A phenylalanine on a target loop offers its ring to a cluster of binder side chains, next to a strand whose backbone is open for pairing. The target is Peptidase M23 from Streptomyces, possibly just one domain, and the binder is a 65-residue miniprotein.

Target: MGAALGAFAATGLLMAAPASASSDPVASCRNLTFNGQCLVLYYNSGLGGSSLTYEGTTSVADMAGDKFLTSGSGQGQYVKNNAASAKNMTSQGFWVSIYFNSYQDGPCDTIAPNKSTSQLRNTYNENASAHSGKGSGCYVFN

Starting binder: MNIKQVIRSLRVTDGMKTKKVEDLSDEELEKVGRVFYEANKEILGVSLEEFMALMKEEREILKKQ

Structure prediction before any mutation:
Amino acid sequence: MGAALGAFAATGLLMAAPASASSDPVASCRNLTFNGQCLVLYYNSGLGGSSLTYEGTTSVADMAGDKFLTSGSGQGQYVKNNAASAKNMTSQGFWVSIYFNSYQDGPCDTIAPNKSTSQLRNTYNENASAHSGKGSGCYVFN
Amino acid sequence: MNIKQVIRSLRVTDGMKTKKVEDLSDEELEKVGRVFYEANKEILGVSLEEFMALMKEEREILKKQ
């Protein structure tokens, strides 16, 4: 006895989301087989320092507000415009592209499946957005 | 390639908010799906029309869970 009333409760999304249902960026790549891909951004060159992971086949319109989570240099600092190196982990063969501007705009770097770069080129400390797949006109790390 | 699994693994991050496909509005789904398709079409093995139809279908399936 509550079929019609259930629809009104859906607006409760104003509440804080449960932490356990997080799809937010994470400290480490989890369940790569299911998620298909992880983009790991590092504060220092050489895959060093603190890192943040975007799980899944990803579309990151704006990295603003995301912080480096793992222990090490740069922990707690904002990821946007502060990543020096990156790793593309994938179980499904996805490339990844990282962009200078938000909304996948401007100079970019593309990283081949399961490759990494010890130093980003076009987006070194100028990273703002990303997506799974190749970008147009990017510098290519393969 | 398992396109349904690819769609289920999609993550859309804008600032501190990350959404899964079941959380996307119709407008977001169209925009995100088209960008994703264009960047990955060489390995997806389906047409844009097929991909977008699968995106919509999976969203509805996942909302029922």

All structures here are computed, and each effect on binding is a judgment from a model's rating of the predicted interface, not a measurement.

Initially, binder M1, V6, F36, N40 and I43 surround that phenylalanine, target F94, while binder S9, R11, T13 and G15 pair with the target backbone between T57 and D62. Each candidate carries substitutions in the binder and is compared with the incumbent, the best design so far.

Problem. Binder M16, in a loop, rests against target G65. What does M16G do?

Solution. It is predicted to stabilize the complex and becomes the incumbent. G16 makes a backbone hydrogen bond with target A64, probably because glycine's flexibility lets the loop settle closer.

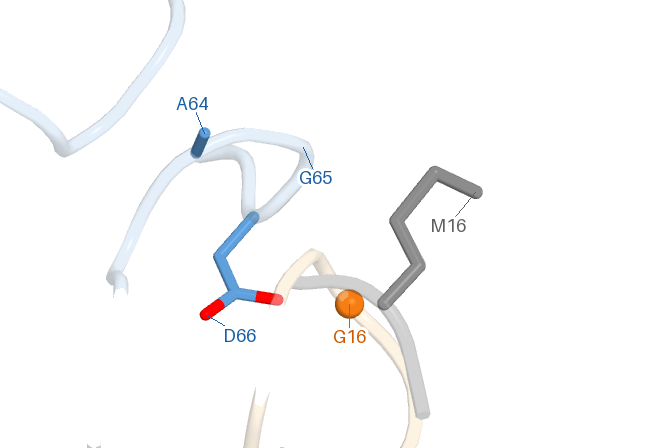
M16G near target A64, G65 and D66, with the old side chain gray, the new orange and target residues blue. In every panel, a dashed line is a polar contact in that particular model; the text follows the consensus of the predictions, so the two can differ.

Problem. Binder Q5 and T18 touch target F34 and S23 respectively, while N40 meets target F94 and hydrogen-bonds to the S132 and G133 backbone. How does Q5V+T18N+N40Q fare?

Solution. It underperforms badly in silico and is dropped. No reliable pose emerges, so no single substitution can be blamed.

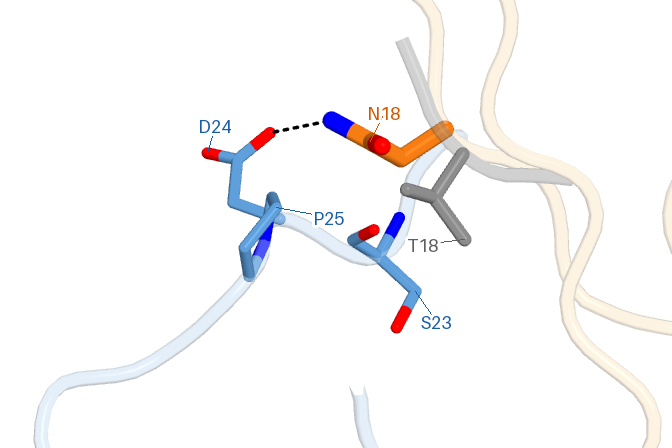
T18N near target S23, D24 and P25.

Problem. Binder R11 hydrogen-bonds to target N35 and pairs with T57 and S59. With T18 and N40 placed as before, what about R11W+T18Q+N40E?

Solution. Predicted affinity falls sharply, and the incumbent stays. The placement is again too uncertain for contacts to be read.

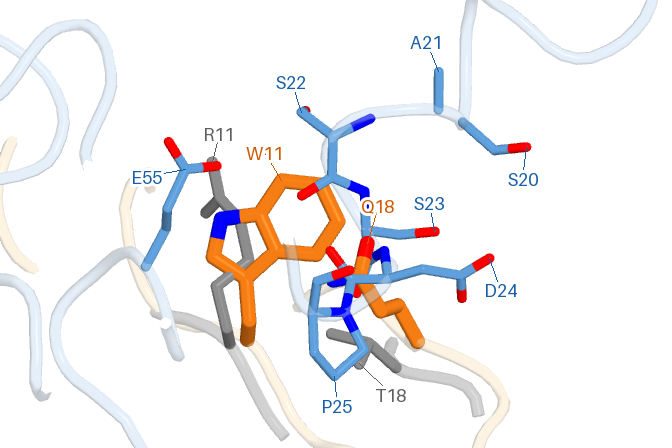
R11W and T18Q laid onto the incumbent's pose, near target S23, D24 and E55.

Problem. Binder D23, in a loop, has no lasting target contact. Does D23E matter?

Solution. The score is essentially unchanged, so D23 stays. Glutamate keeps the charge and likewise stays clear of the target.

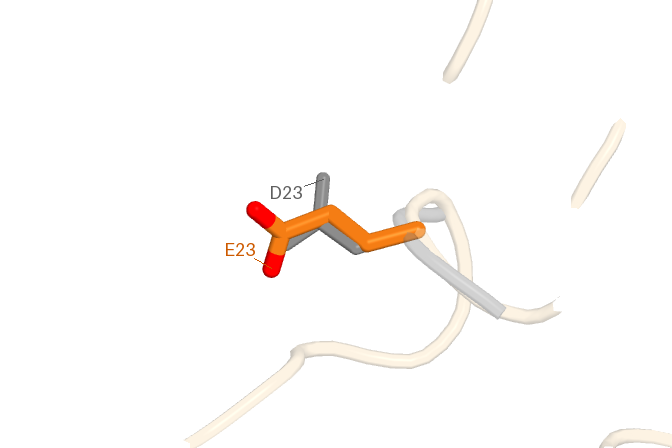
D23E, with no target residue near enough to draw.

Problem. Binder D14 lies against target A61 near the acidic D62, I43 touches target F94, and L48 is off the interface. What follows from D14N+I43L+L48E?

Solution. The trio is predicted to strengthen binding and is carried forward. N14 and L43 keep their predecessors' packing, E48 makes no contact, and binder E42 loses a salt bridge to target K134. Relief of repulsion from D62 is a plausible cause, though untested alone.

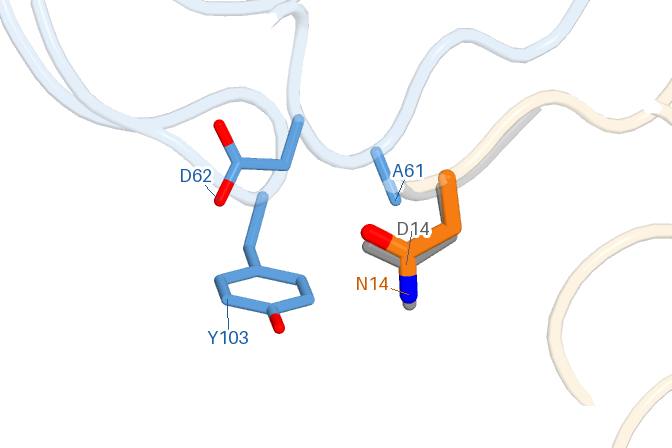
D14N near target A61, D62 and Y103.

Problem. Binder T13 nestles against target Y54 and V60, G16 bonds through its backbone to target A64 and D66, and T18 bonds to target S23. How does T13G+G16E+T18S compare?

Solution. It is far inferior by the score and is discarded. G13 retains strand pairing but no packing, E16 trades its bonds for contact with G65, and S18 only grazes the target. Binder R11 also lets go of N35. Any of these losses could contribute.

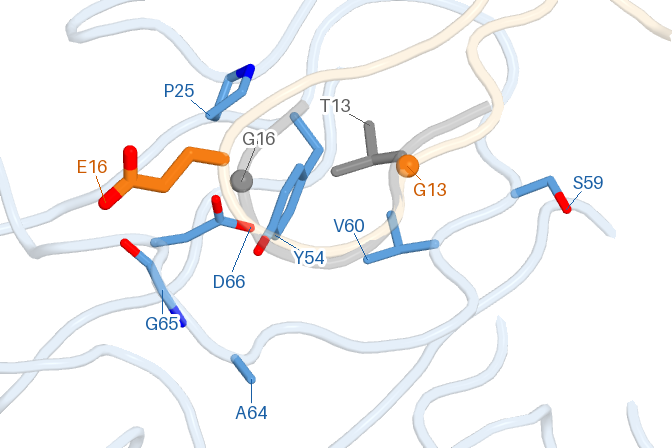
T13G and G16E near target Y54, V60, A64 and G65.

Problem. Binder T13 both touches target Y54 and V60 and pairs with S59 and A61. What does T13D do?

Solution. It is predicted to destabilize the complex, so threonine stays. The contacts persist, but the new carboxylate lies near target D66 and is probably repelled. Binder V6 also loses its backbone bond to target T57.

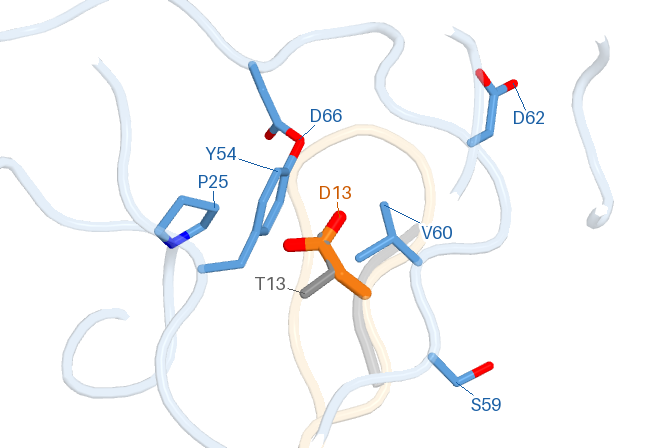
T13D near target Y54, V60 and D66.

Problem. Binder F36, on the second helix, presses against target T57, F94 and S132. What happens with F36E?

Solution. Predicted affinity falls steeply, and the candidate is rejected. E36 only brushes the target and misses F94, while binder N40 loses its bond to G133. A charged side chain seems a poor replacement for a ring in this snug spot.

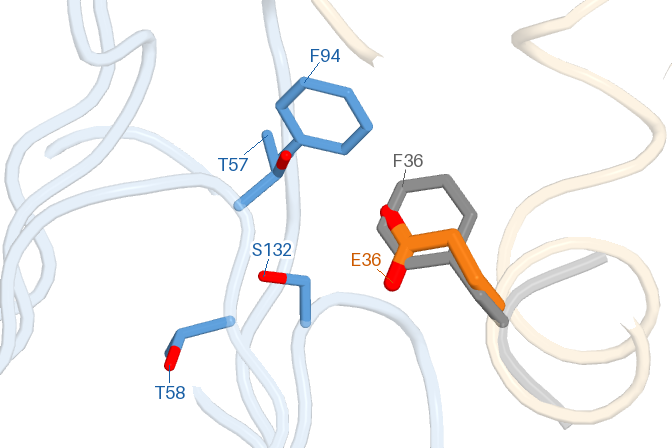
F36E near target T57, F94 and S132.

Problem. Binder V35, on the same helix, just reaches target H131. How does V35L fare?

Solution. It outperforms the incumbent in silico and replaces it. L35 sits against target Q104 and H131, so its extra length probably fills space that valine leaves open.

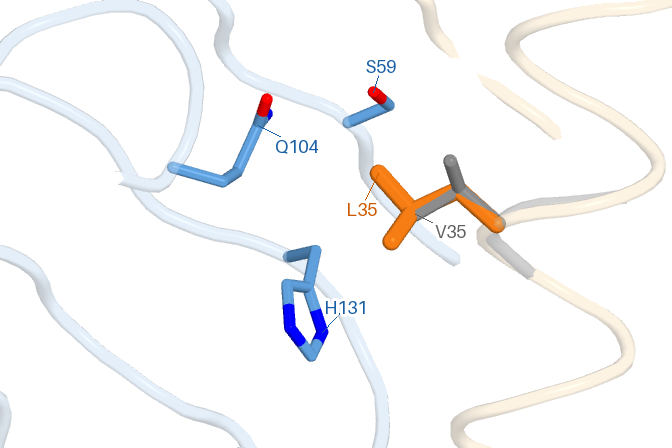
V35L near target S59, Q104 and H131.

Problem. Binder R11, in the first strand, bonds to target N35, T57 and S59. What does R11P do?

Solution. It is predicted to weaken binding greatly and is dropped. P11 keeps S59 and meets target T58, but loses N35 and T57. Proline has neither a backbone NH for pairing nor a long polar side chain, and both absences may count.

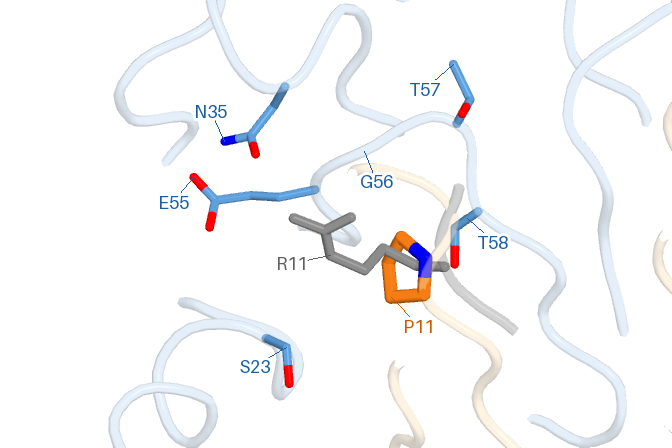
R11P near target N35, T57 and T58.

Problem. Binder N14 rests on target A61. What about N14Q?

Solution. Predicted affinity falls, so asparagine stays. Q14 keeps A61 and even adds a hydrogen bond to target Y103, leaving the decline unexplained by contacts.

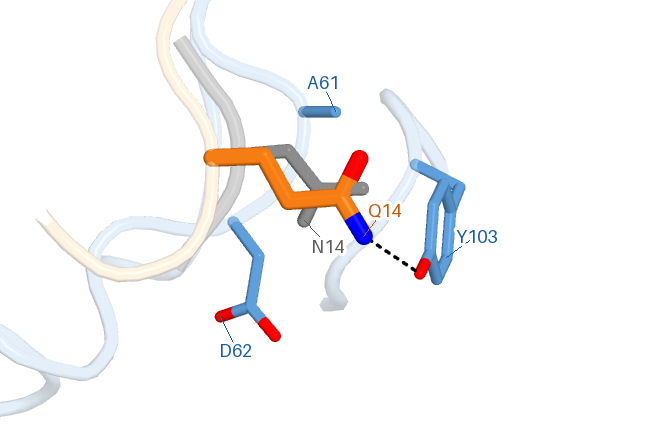
N14Q near target A61, D62 and Y103.

Problem. Binder K17, in the second strand, skims target S23. Does K17F change anything?

Solution. The two are about level in silico, and the incumbent stays. The ring finds no lasting partner, suggesting that this side chain contributes little.

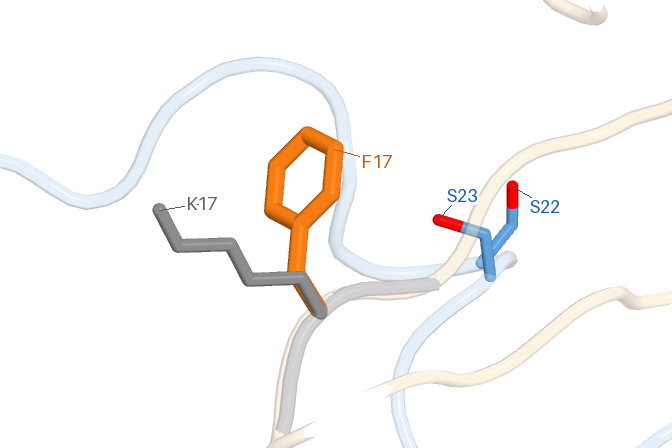
K17F near target S22 and S23.

Problem. Binder R11 still links target N35 with T57 and S59. How does R11S compare?

Solution. This candidate is predicted to destabilize the complex severely and is discarded. S11 bonds to target T58 and S59 but, like proline, loses N35 and T57. Since serine has a backbone NH, arginine's side chain itself appears important.

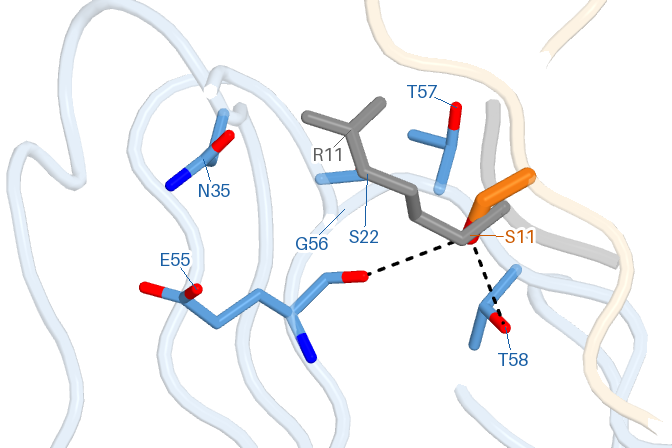
R11S near target N35, T57 and T58.

Problem. Binder G16 pairs with target A64, T18 now touches target D24, and L43 leans on target F94. What comes of G16E+T18S+L43G?

Solution. It underperforms by a wide margin in silico and is rejected. S18 bonds to target S23, but E16 gives up A64 for G65 and G43 leaves F94. The lost backbone bond and hydrophobic cover are both plausible causes.

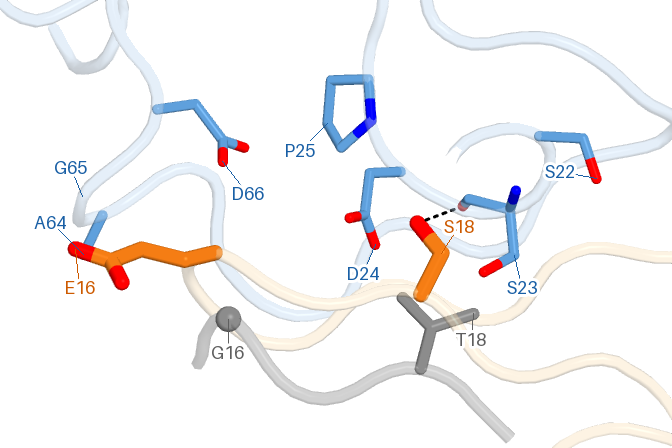
G16E and T18S near target S23, D24, A64 and G65.

Problem. Binder T13 contacts target Y54 and V60, G16 pairs with target A64, and K17 skims target S23. How does T13I+G16E+K17R fare?

Solution. It is inferior by the score, so the incumbent stays. I13 adds packing on target T58, but E16 again loses A64 and R17 touches nothing steadily. Binder V6 and S9 lose hydrogen bonds to T57, and L35 leaves H131, suggesting a subtly shifted fit.

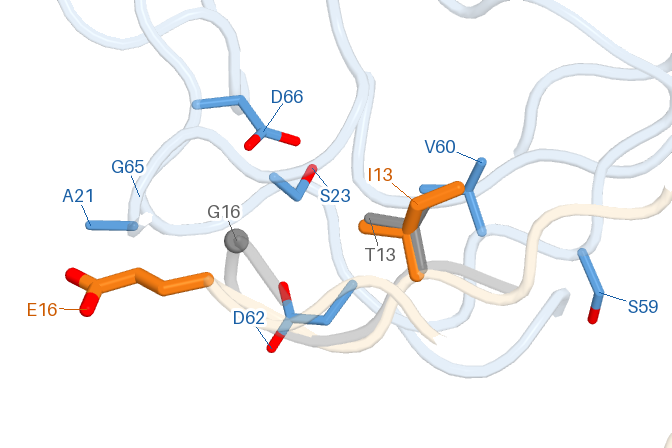
T13I and G16E near target V60, G65 and D66.

Problem. Binder M1 and V6 both lie against target F94, V6 also bonds to target T57, and K17 is at the fringe. What does M1H+V6K+K17Y do?

Solution. Predicted affinity falls heavily, and the candidate is dropped. H1 leaves F94, K6 brings a charge beside it, and Y17 merely brushes target D24. Poorer hydrophobic cover of F94 is a likely reason, though no substitution is isolated.

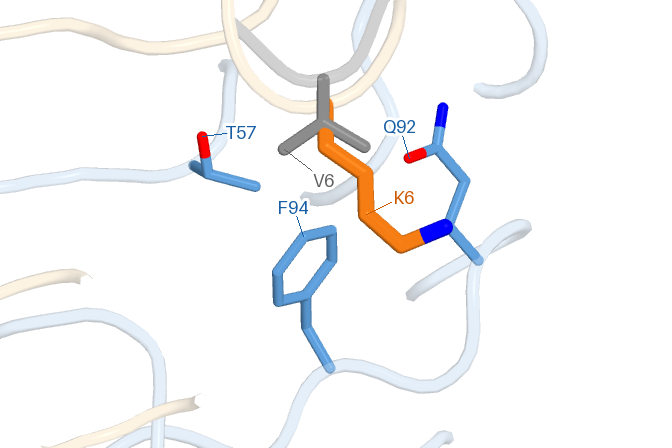
V6K near target T57, Q92 and F94.

The best design carries M16G, D14N+I43L+L48E and V35L. It is far superior to the start by the score, with a confidently predicted interface.

Final binder: MNIKQVIRSLRVTNGGKTKKVEDLSDEELEKVGRLFYEANKELLGVSEEEFMALMKEEREILKKQ

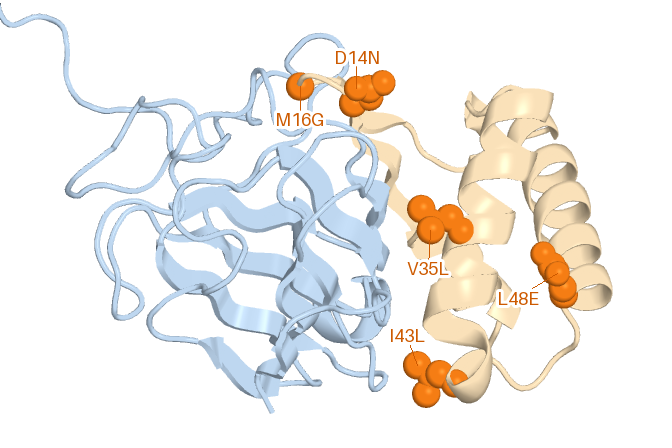
The final complex, with the target pale blue, the binder pale orange and side chains that differ from the start as orange spheres.

The predictions favor a binder that pairs with the target backbone from T57 to A64 and encloses target F94. Along that pairing, they favor arginine at binder position 11 to reach target N35, threonine at 13 against Y54 and V60, asparagine at 14, and glycine at 16. Around F94, they favor phenylalanine at binder position 36, supported by N40 and, on the evidence of combined substitutions only, hydrophobic residues at 1, 6 and 43. Leucine at 35 suits target Q104 and H131, while binder positions 17 and 23 seem tolerant. The predictions argue against acidic side chains near target D62 and D66, charges beside F94, and giving up the bonds to N35 and T57 for new contacts with T58.